Variants of an antibody Fv against the cyclin-dependent kinases regulatory subunit

The target is the cyclin-dependent kinases regulatory subunit from Sauria.

Target sequence: MAHKQIYYSDKYDDEEFEYRHVMLPKDIAKLVPKTHLMSESEWRNLGVQQSQGWVHYMIHEPEPHILLFRRPLPKKPEK

Starting Fv, with the heavy chain (HC) and light chain (LC) each numbered sequentially: VH: QVQLVQSGAEVKKPGASVKVSCKASGYSLAGDYINWVRQAPGQGLEWMGDILIASGFTQYDKKFQGRVTMTRDTSISTAYMELSRLRSDDTAVYYCAREDLRIYSGSAFDVWGQGTTVTVSS VL: DIQMTQSPSFLSASVGDRVTITCRASQGIKNLLAWYQQKPEKAPKRLIYANKPSNSGVPSRFSGSGSGTEFTLTISSLQPEDFATYYCQQAYSSPRTFGQGTKLEIK

In silico complex, binder last:
Amino acid sequence: MAHKQIYYSDKYDDEEFEYRHVMLPKDIAKLVPKTHLMSESEWRNLGVQQSQGWVHYMIHEPEPHILLFRRPLPKKPEK
Amino acid sequence: QVQLVQSGAEVKKPGASVKVSCKASGYSLAGDYINWVRQAPGQGLEWMGDILIASGFTQYDKKFQGRVTMTRDTSISTAYMELSRLRSDDTAVYYCAREDLRIYSGSAFDVWGQGTTVTVSS
Amino acid sequence: DIQMTQSPSFLSASVGDRVTITCRASQGIKNLLAWYQQKPEKAPKRLIYANKPSNSGVPSRFSGSGSGTEFTLTISSLQPEDFATYYCQQAYSSPRTFGQGTKLEIK
């Protein structure tokens, strides 16, 4: 059985967060909870592999196979 | 302020292809879907498909599957829609429209390009 | 696919009137619905999403309501610049789908 293709987008940001979306194969996507945002252990159990600090912050209703992640940006220099 | 600026009007013959560009002015598209919507003369709005800019992932309405290709070039903040094997009923105004993926699940299209008229006639 | 049905298709009204345009989804879409205004030869402009104005520039006379399958756009006191075509659009599932439009004309 070939490895799926969990695709990891390039990162993008705003003033507070960096973001990424992760796209699941349809088989794995069926296992995504529709009722709550996943904890780190939950999305790691689906096979998502990324560094610490990423938070599943919003359910993307139209395409539930797309997981939306963000984490805080490093502190900005003084202001 | 985000603006989407599209390429100019095109006149094509049946069987040809057209490629419409959509360039973001004043910021990067990286956090967006770009959606493509067309409107035939006197008709309503018809969604054609979208592209997630940060991944390049696309999805197309089944009506256009096999004839449409949506791409992007992140280095110049530009998305493209190419429609092949044109027919006279492809005559329409083609819009690109932004959906900001960061802020709201399933957000609708908050910024629209000015539209590109494509006329297909023999 | 989720079909969106607007009514009426045409509406004739006078300045100062209160008008209501309805949109029905063929299945539940929560409140994930947008309303667009389009004037002749212009791109659509989003007015309302999820029953909230899209930005502070949207006049307060526009309001949206509804959830599930039935949605309304209300213009509380019609102004001359409000004569346009209005579209609803569901943002709940792919493909995104639009209502057929409601043309609002001066009486």
């Amino acid at each position: 059985m070939a490895h799926k293709q969990i695709y990891y987008s390039d990162k993008y940001d705003d003033e507070e967060f960096e973001y990424r979306h992760v796209m699941l194969p349809k088989d794995i996507a069926k296992l995504v909870p529709k009722t709550h945002l996943m904890s780190e252990s939950e999305w790691r159990n689906l096979g998502v592999q990324q560094s610490q600090g990423w938070v599943h912050y919003m359910i993307h209703e139209p395409e539930p196979h797309i997981l939306l992640f963000r984490r805080p940006l490093p502190k900005k220099p003084e202001k | 302020q985000v603006q989407l600026v599209q390429s100019g009007a095109e006149v094509k013959k049946p069987g040809a292809s057209v490629k419409v560009s959509c360039k973001a002015s004043g910021y990067s598209l990286a956090g967006d879907y770009i959606n493509w919507v067309r409107q035939a003369p006197g008709q309503g709005l018809e969604w054609m498909g979208d592209i997630l800019i940060a991944s390049g992932f696309t999805q197309y309405d089944k009506k256009f599957q096999g004839r449409v290709t949506m791409t992007r070039d992140t280095s110049i903040s530009t998305a493209y829609m190419e429609l092949s094997r044109l027919r006279s009923d492809d005559t329409a105004v083609y819009y690109c429209a932004r959906e900001d993926l960061r802020i709201y699940s399933g957000s609708a299209f908050d910024v629209w390009g000015q539209g590109t008229t494509v006329t297909v006639s023999s | 696919d989720i079909q969106m049905t607007q009514s009426p298709s045409f509406l004739s009204a006078s300045v100062g009137d209160r008008v209501t345009i309805t949109c029905r989804a063929s299945q539940g879409i929560k409140n994930l619905l947008a309303w667009y205004q389009q004037k002749p030869e212009k791109a659509p402009k989003r007015l309302i999403y999820a029953n909230k104005p899209s930005n502070s520039g949207v006049p307060s006379r526009f309001s949206g309501s509804g959830s599930g399958t039935e949605f309304t756009l209300t213009i509380s006191s019609l102004q001359p610049e409000d004569f346009a075509t209005y579209y609803c659009q569901q943002a709940y599932s792919s493909p995104r789908t639009f209502g057929q439009g409601t043309k609002l004309e001066i009486k």

All structures and binding changes described here come from computation, and none has been checked by experiment.

Consider HC Ser105Asn, which is predicted to worsen binding greatly. The serine, in CDR-H3, only grazes target Met58, and with asparagine the Fv cannot be placed reliably on the target. There may be little room for a larger side chain, but so light a contact does not explain the loss. The starting design remains the parent sequence.

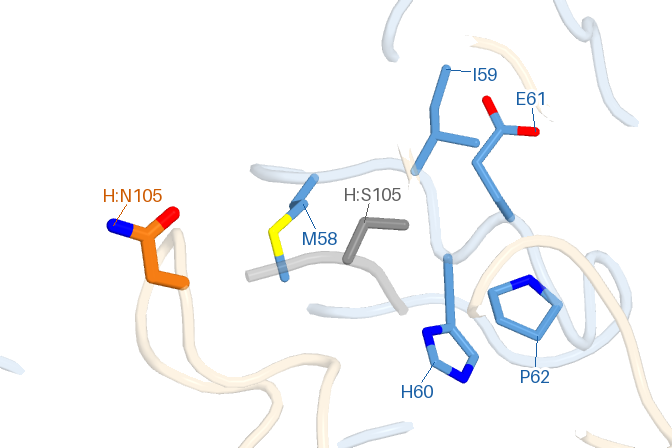
HC Ser105Asn, overlaid on the parent pose near target Met58 to Pro62, with the old side chain gray, the new one orange and target residues blue. Only one of the repeated predictions is pictured each time, with dashes for its possible hydrogen bonds; the discussion ignores those that don't recur across predictions.

With HC Ser55Gly and LC Arg96Lys, predicted binding weakens. In the parent sequence, the CDR-H2 serine rests against target His21 and hydrogen-bonds to it, while the CDR-L3 arginine lies against target Pro62. Glycine removes the hydroxyl, and lysine lacks the flat guanidinium group. Either could matter, and the mutant gives no dependable structure to consult. Neither is kept.

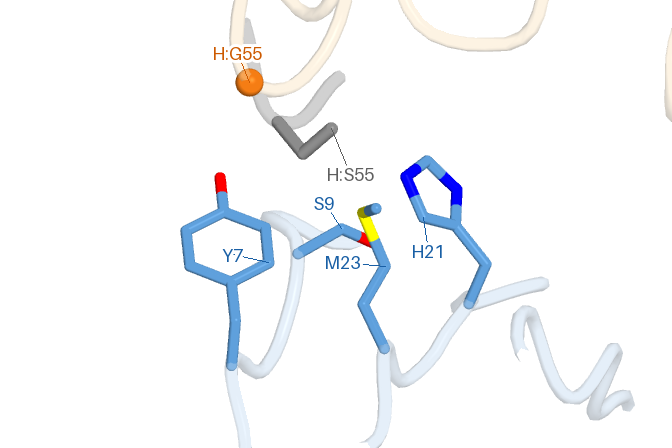
HC Ser55Gly beside target Tyr7, Ser9, His21 and Met23.

Binding is evaluated for HC Leu101Phe with HC Arg102His, a pair predicted to hurt it severely. Both sit in CDR-H3, where the leucine contacts target His60 and Leu68, and the arginine lies along target Tyr12 and Tyr19 and hydrogen-bonds to the backbone of target Asp13. No convincing complex emerges. Rigid rings may fit poorly at either site, and the pair is dropped.

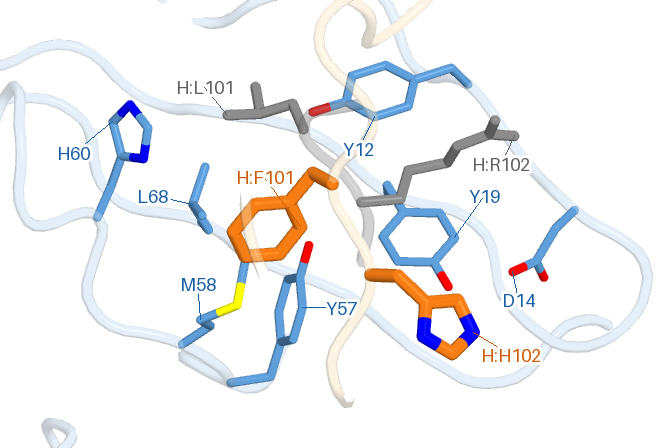
HC Leu101Phe and Arg102His, overlaid on the parent pose near target Tyr12, Tyr19, His60 and Leu68.

The mutant combining HC Tyr33Phe and HC Phe57Tyr shows better predicted binding. In CDR-H1, HC Phe33 gives up a hydrogen bond to target Glu63, but still packs against target His60 and Glu63 and now touches Ile66. In CDR-H2, HC Tyr57 retains the contact with target Met23, adds packing against target His65 and Ile66, and hydrogen-bonds to that histidine. The broader contact plausibly outweighs the lost bond, although neither substitution can be credited alone. Both enter the parent sequence.

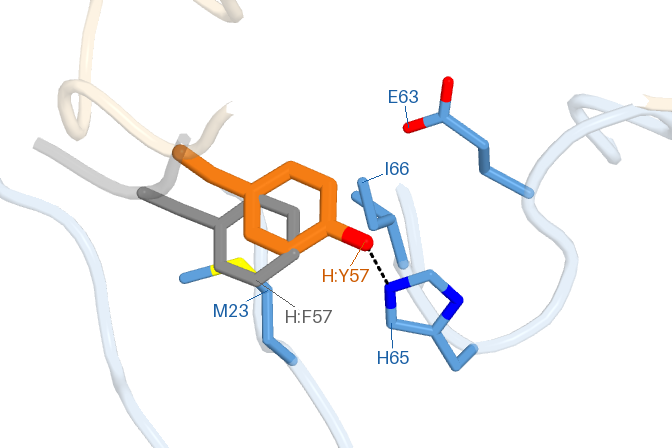
HC Phe57Tyr beside target Met23, Glu63, His65 and Ile66.

For the binder in complex with the target, LC Tyr92Ile is predicted to enhance affinity. This CDR-L3 position leans on target Glu61 with either side chain. Elsewhere, LC Ser94 regains a hydrogen bond to target Glu63 seen in the starting design, and HC Arg102 loses contact with target Tyr12. These shifts do not clearly explain the gain. The isoleucine is carried forward.

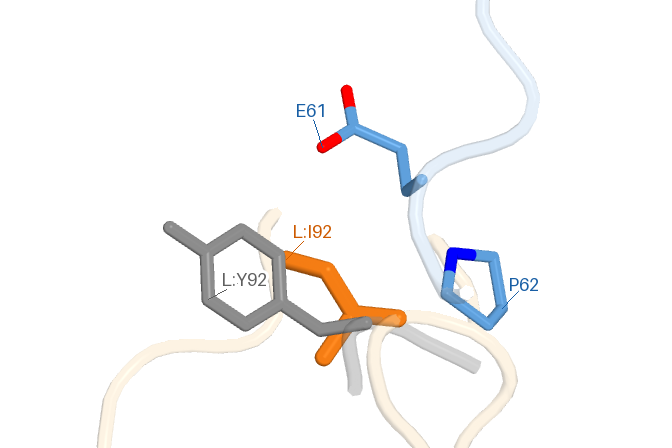
LC Tyr92Ile beside target Glu61 and Pro62.

HC Arg102Phe yields a binder expected to grip the target far less firmly than the parent sequence does. The arginine lies against target Tyr19, whereas the mutant has no trustworthy bound structure. With target Asp13 and Asp14 nearby, the site probably suits a long, positively charged side chain better than a neutral ring. Arginine stays.

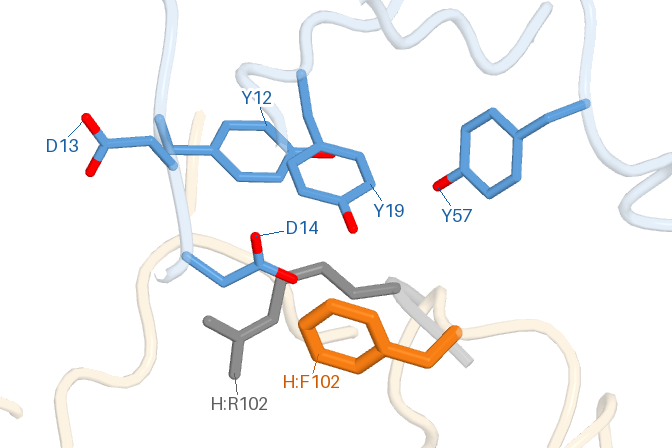
HC Arg102Phe among target Tyr12, Asp13, Asp14 and Tyr19.

Consider LC Arg96Val, which is computed to worsen binding sharply. Arginine reaches target Pro62, and without it the Fv finds no well-defined placement. Valine may be too short to span the gap, and it also removes a positive charge near an acidic target loop. The substitution is set aside.

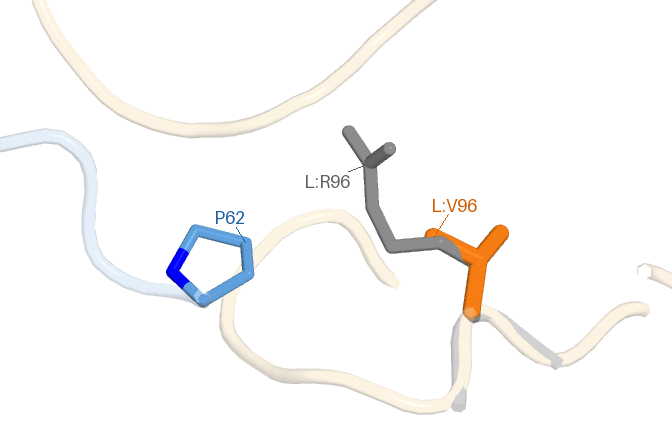
LC Arg96Val, overlaid on the parent pose near target Pro62.

With HC Ser55Tyr, modelled binding weakens greatly. The serine touches target Tyr7 and His21 and hydrogen-bonds to the latter. Tyrosine keeps the target Tyr7 contact and reaches Ser9 and Met23, but loses His21. Meanwhile HC Glu99 meets target His60, and the bond from LC Ser94 to target Glu63 disappears. New contacts need not mean a better fit, and this site seems to prefer a small polar residue. Serine is retained.

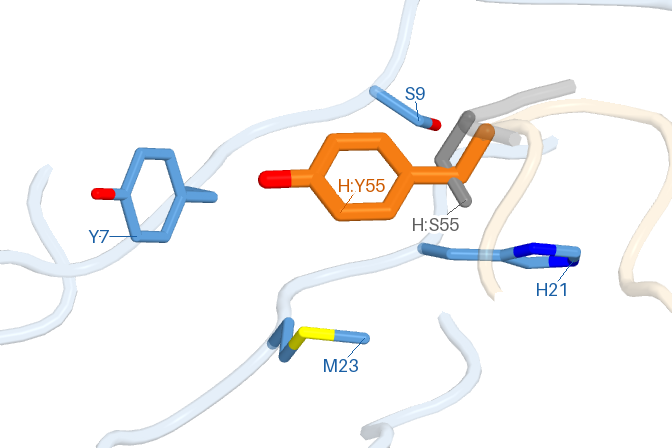
HC Ser55Tyr beside target Tyr7, Ser9, His21 and Met23.

Binding is evaluated for HC Leu101Trp with LC Ile92His, which together hurt it badly in the prediction. The leucine nestles against target His60 and Leu68, and its backbone hydrogen-bonds to target Tyr57. Tryptophan gives up these interactions and lies against target Tyr12, Tyr19, Tyr57 and Met58, perhaps because it is too large for the original niche. LC His92 only brushes target Glu61 and Pro62, where isoleucine packed against Glu61. HC Phe33 gains contact with target Ile66 and HC Glu99 bonds to target His60, while LC Ser94 loses its bond. The cost cannot be divided between the substitutions, and neither is kept.

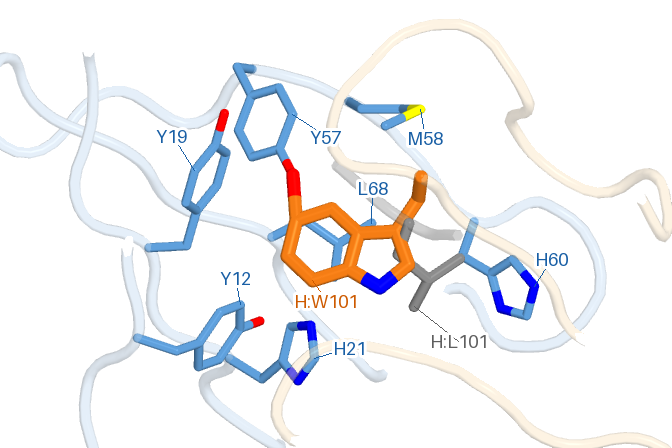
HC Leu101Trp among target Tyr12, Tyr19, Tyr57, Met58, His60 and Leu68.

The HC Asp50Arg mutant shows much poorer predicted binding. This CDR-H2 aspartate sits close to the like charge of target Glu63, so a reversal looks attractive on paper. Yet no credible complex results. Arginine may crowd its neighbors or repel LC Arg96, which faces the same target loop. Aspartate remains.

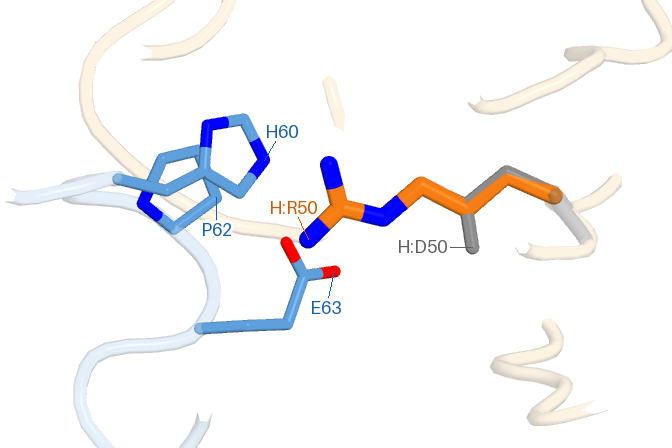
HC Asp50Arg, overlaid on the parent pose near target His60, Pro62 and Glu63.

For the binder in complex with the target, HC Leu52Arg with HC Arg102Ile is predicted to reduce affinity steeply. The CDR-H2 leucine contacts target His21 and Ile66, and the CDR-H3 arginine contacts target Tyr19. The mutant cannot be positioned with confidence. It puts charge on a largely nonpolar patch and removes charge near acidic residues, and either could be costly. The parent sequence stands.

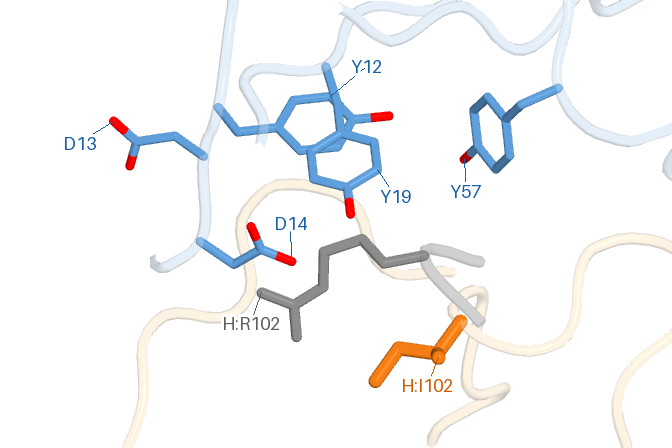
HC Arg102Ile, overlaid on the parent pose near target Tyr12, Asp13, Asp14 and Tyr19.

HC Leu101Pro yields a binder predicted to hold the target far less firmly. Proline merely skims target Met58, losing the packing against target His60 and Leu68 and the backbone hydrogen bond to target Tyr57. The LC Ser94 bond also goes. Proline has less reach, lacks an amide hydrogen and constrains the loop, all of which may contribute. Leucine is kept.

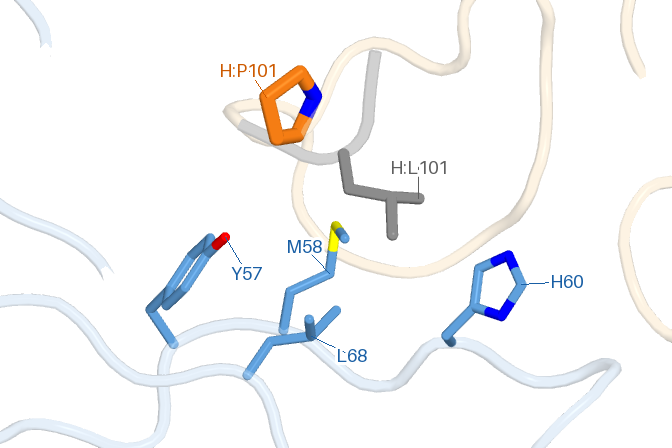
HC Leu101Pro beside target Tyr57, Met58, His60 and Leu68.

Consider HC Ser107Leu, which is predicted to improve binding. This CDR-H3 serine makes no lasting contact with the target, whereas leucine reaches target Met58 and His60. HC Glu99 also gains a hydrogen bond to target His60, though LC Ser94 loses its bond to target Glu63. The larger nonpolar side chain probably covers surface that was left unused. It joins the parent sequence.

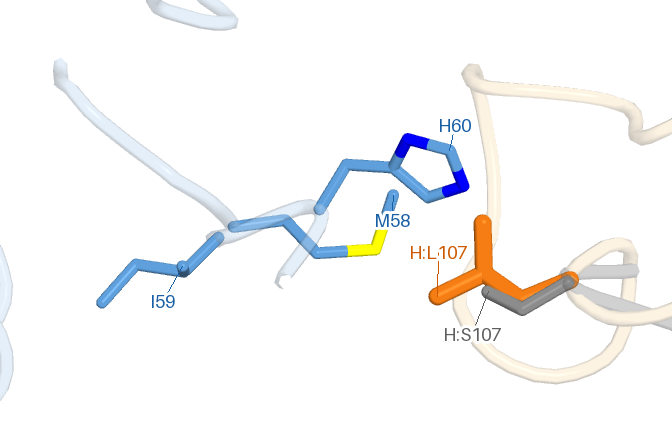
HC Ser107Leu beside target Met58, Ile59 and His60.

With HC Leu101Ala and LC Arg96Gln, computed binding weakens drastically, and no reliable bound arrangement is found. Alanine is probably too short to replace leucine against target His60 and Leu68. Neutral glutamine cannot form the salt bridge to target Glu63 that LC Arg96 now makes alongside its contact with target Pro62. Either loss could be responsible, and both substitutions are discarded.

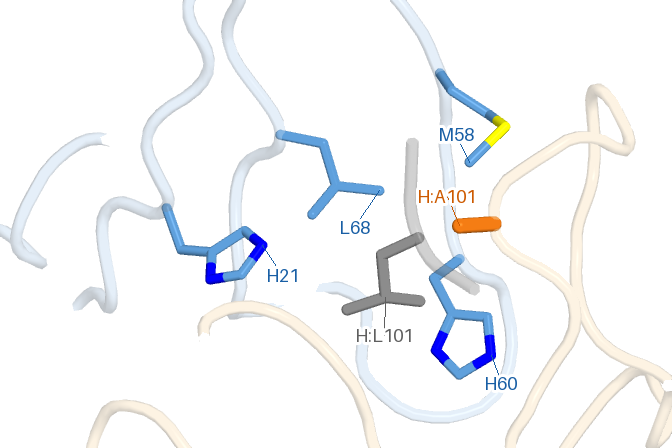
HC Leu101Ala, overlaid on the parent pose near target His21, Met58, His60 and Leu68.

Binding is evaluated for HC Leu107Phe, which is expected to hurt it. The ring keeps the contact with target His60 but trades Met58 for Glu61 and Pro62, and the bond from LC Ser94 to target Glu63 returns. Since leucine outperforms both serine and phenylalanine, its fit against the methionine appears to matter more than bulk. Leucine stays.

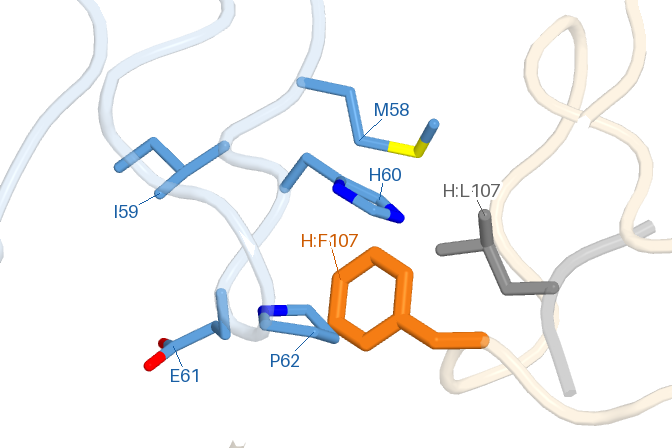
HC Leu107Phe beside target Met58, His60, Glu61 and Pro62.

The best design of the series carries HC Tyr33Phe, HC Phe57Tyr, HC Ser107Leu and LC Tyr92Ile. It is predicted to bind far better than the starting design, although confidence in its modelled interface is only moderate.

Final sequence: VH: QVQLVQSGAEVKKPGASVKVSCKASGYSLAGDFINWVRQAPGQGLEWMGDILIASGYTQYDKKFQGRVTMTRDTSISTAYMELSRLRSDDTAVYYCAREDLRIYSGLAFDVWGQGTTVTVSS VL: DIQMTQSPSFLSASVGDRVTITCRASQGIKNLLAWYQQKPEKAPKRLIYANKPSNSGVPSRFSGSGSGTEFTLTISSLQPEDFATYYCQQAISSPRTFGQGTKLEIK

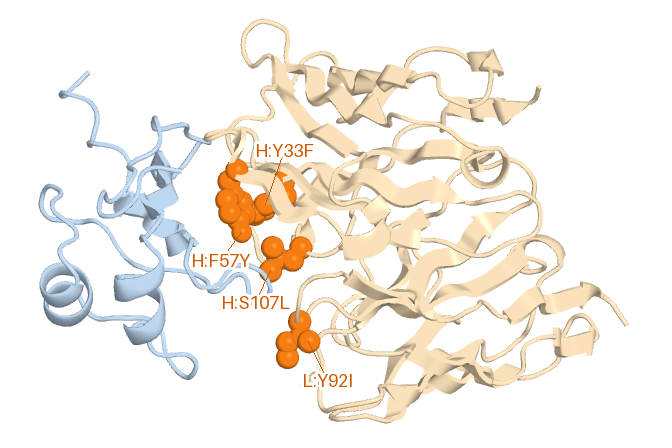
The whole final complex, with the target pale blue, the binder pale orange and side chains that differ from the start as orange spheres.

The predictions favor a binder that surrounds the target loop from Tyr57 to His65 and covers the neighboring strands. In CDR-H3 they favor medium-sized aliphatic side chains, with HC Leu101 against target His60 and Leu68 and HC Leu107 against target Met58 and His60. HC Phe33 and HC Tyr57, favored as a pair, supply aromatic packing, while HC Leu52 covers target His21 and Ile66. Isoleucine is preferred to tyrosine at LC 92, for reasons that remain unclear.

The predictions also favor arginine at HC 102, beside target Tyr12 and Tyr19, and at LC 96, beside target Pro62 and Glu63. LC Lys30, never varied, pairs with target Glu61. Small polar serines suit HC 55 and HC 105, whereas the LC Ser94 hydrogen bond comes and goes without tracking the outcome. The changes to avoid, by these predictions, are added bulk at HC 55 or HC 105, proline at HC 101, phenylalanine at HC 107, loss of either arginine, and arginine at HC 50. Aromatic residues and alanine at HC 101 also look unfavorable, though they appear only alongside other substitutions.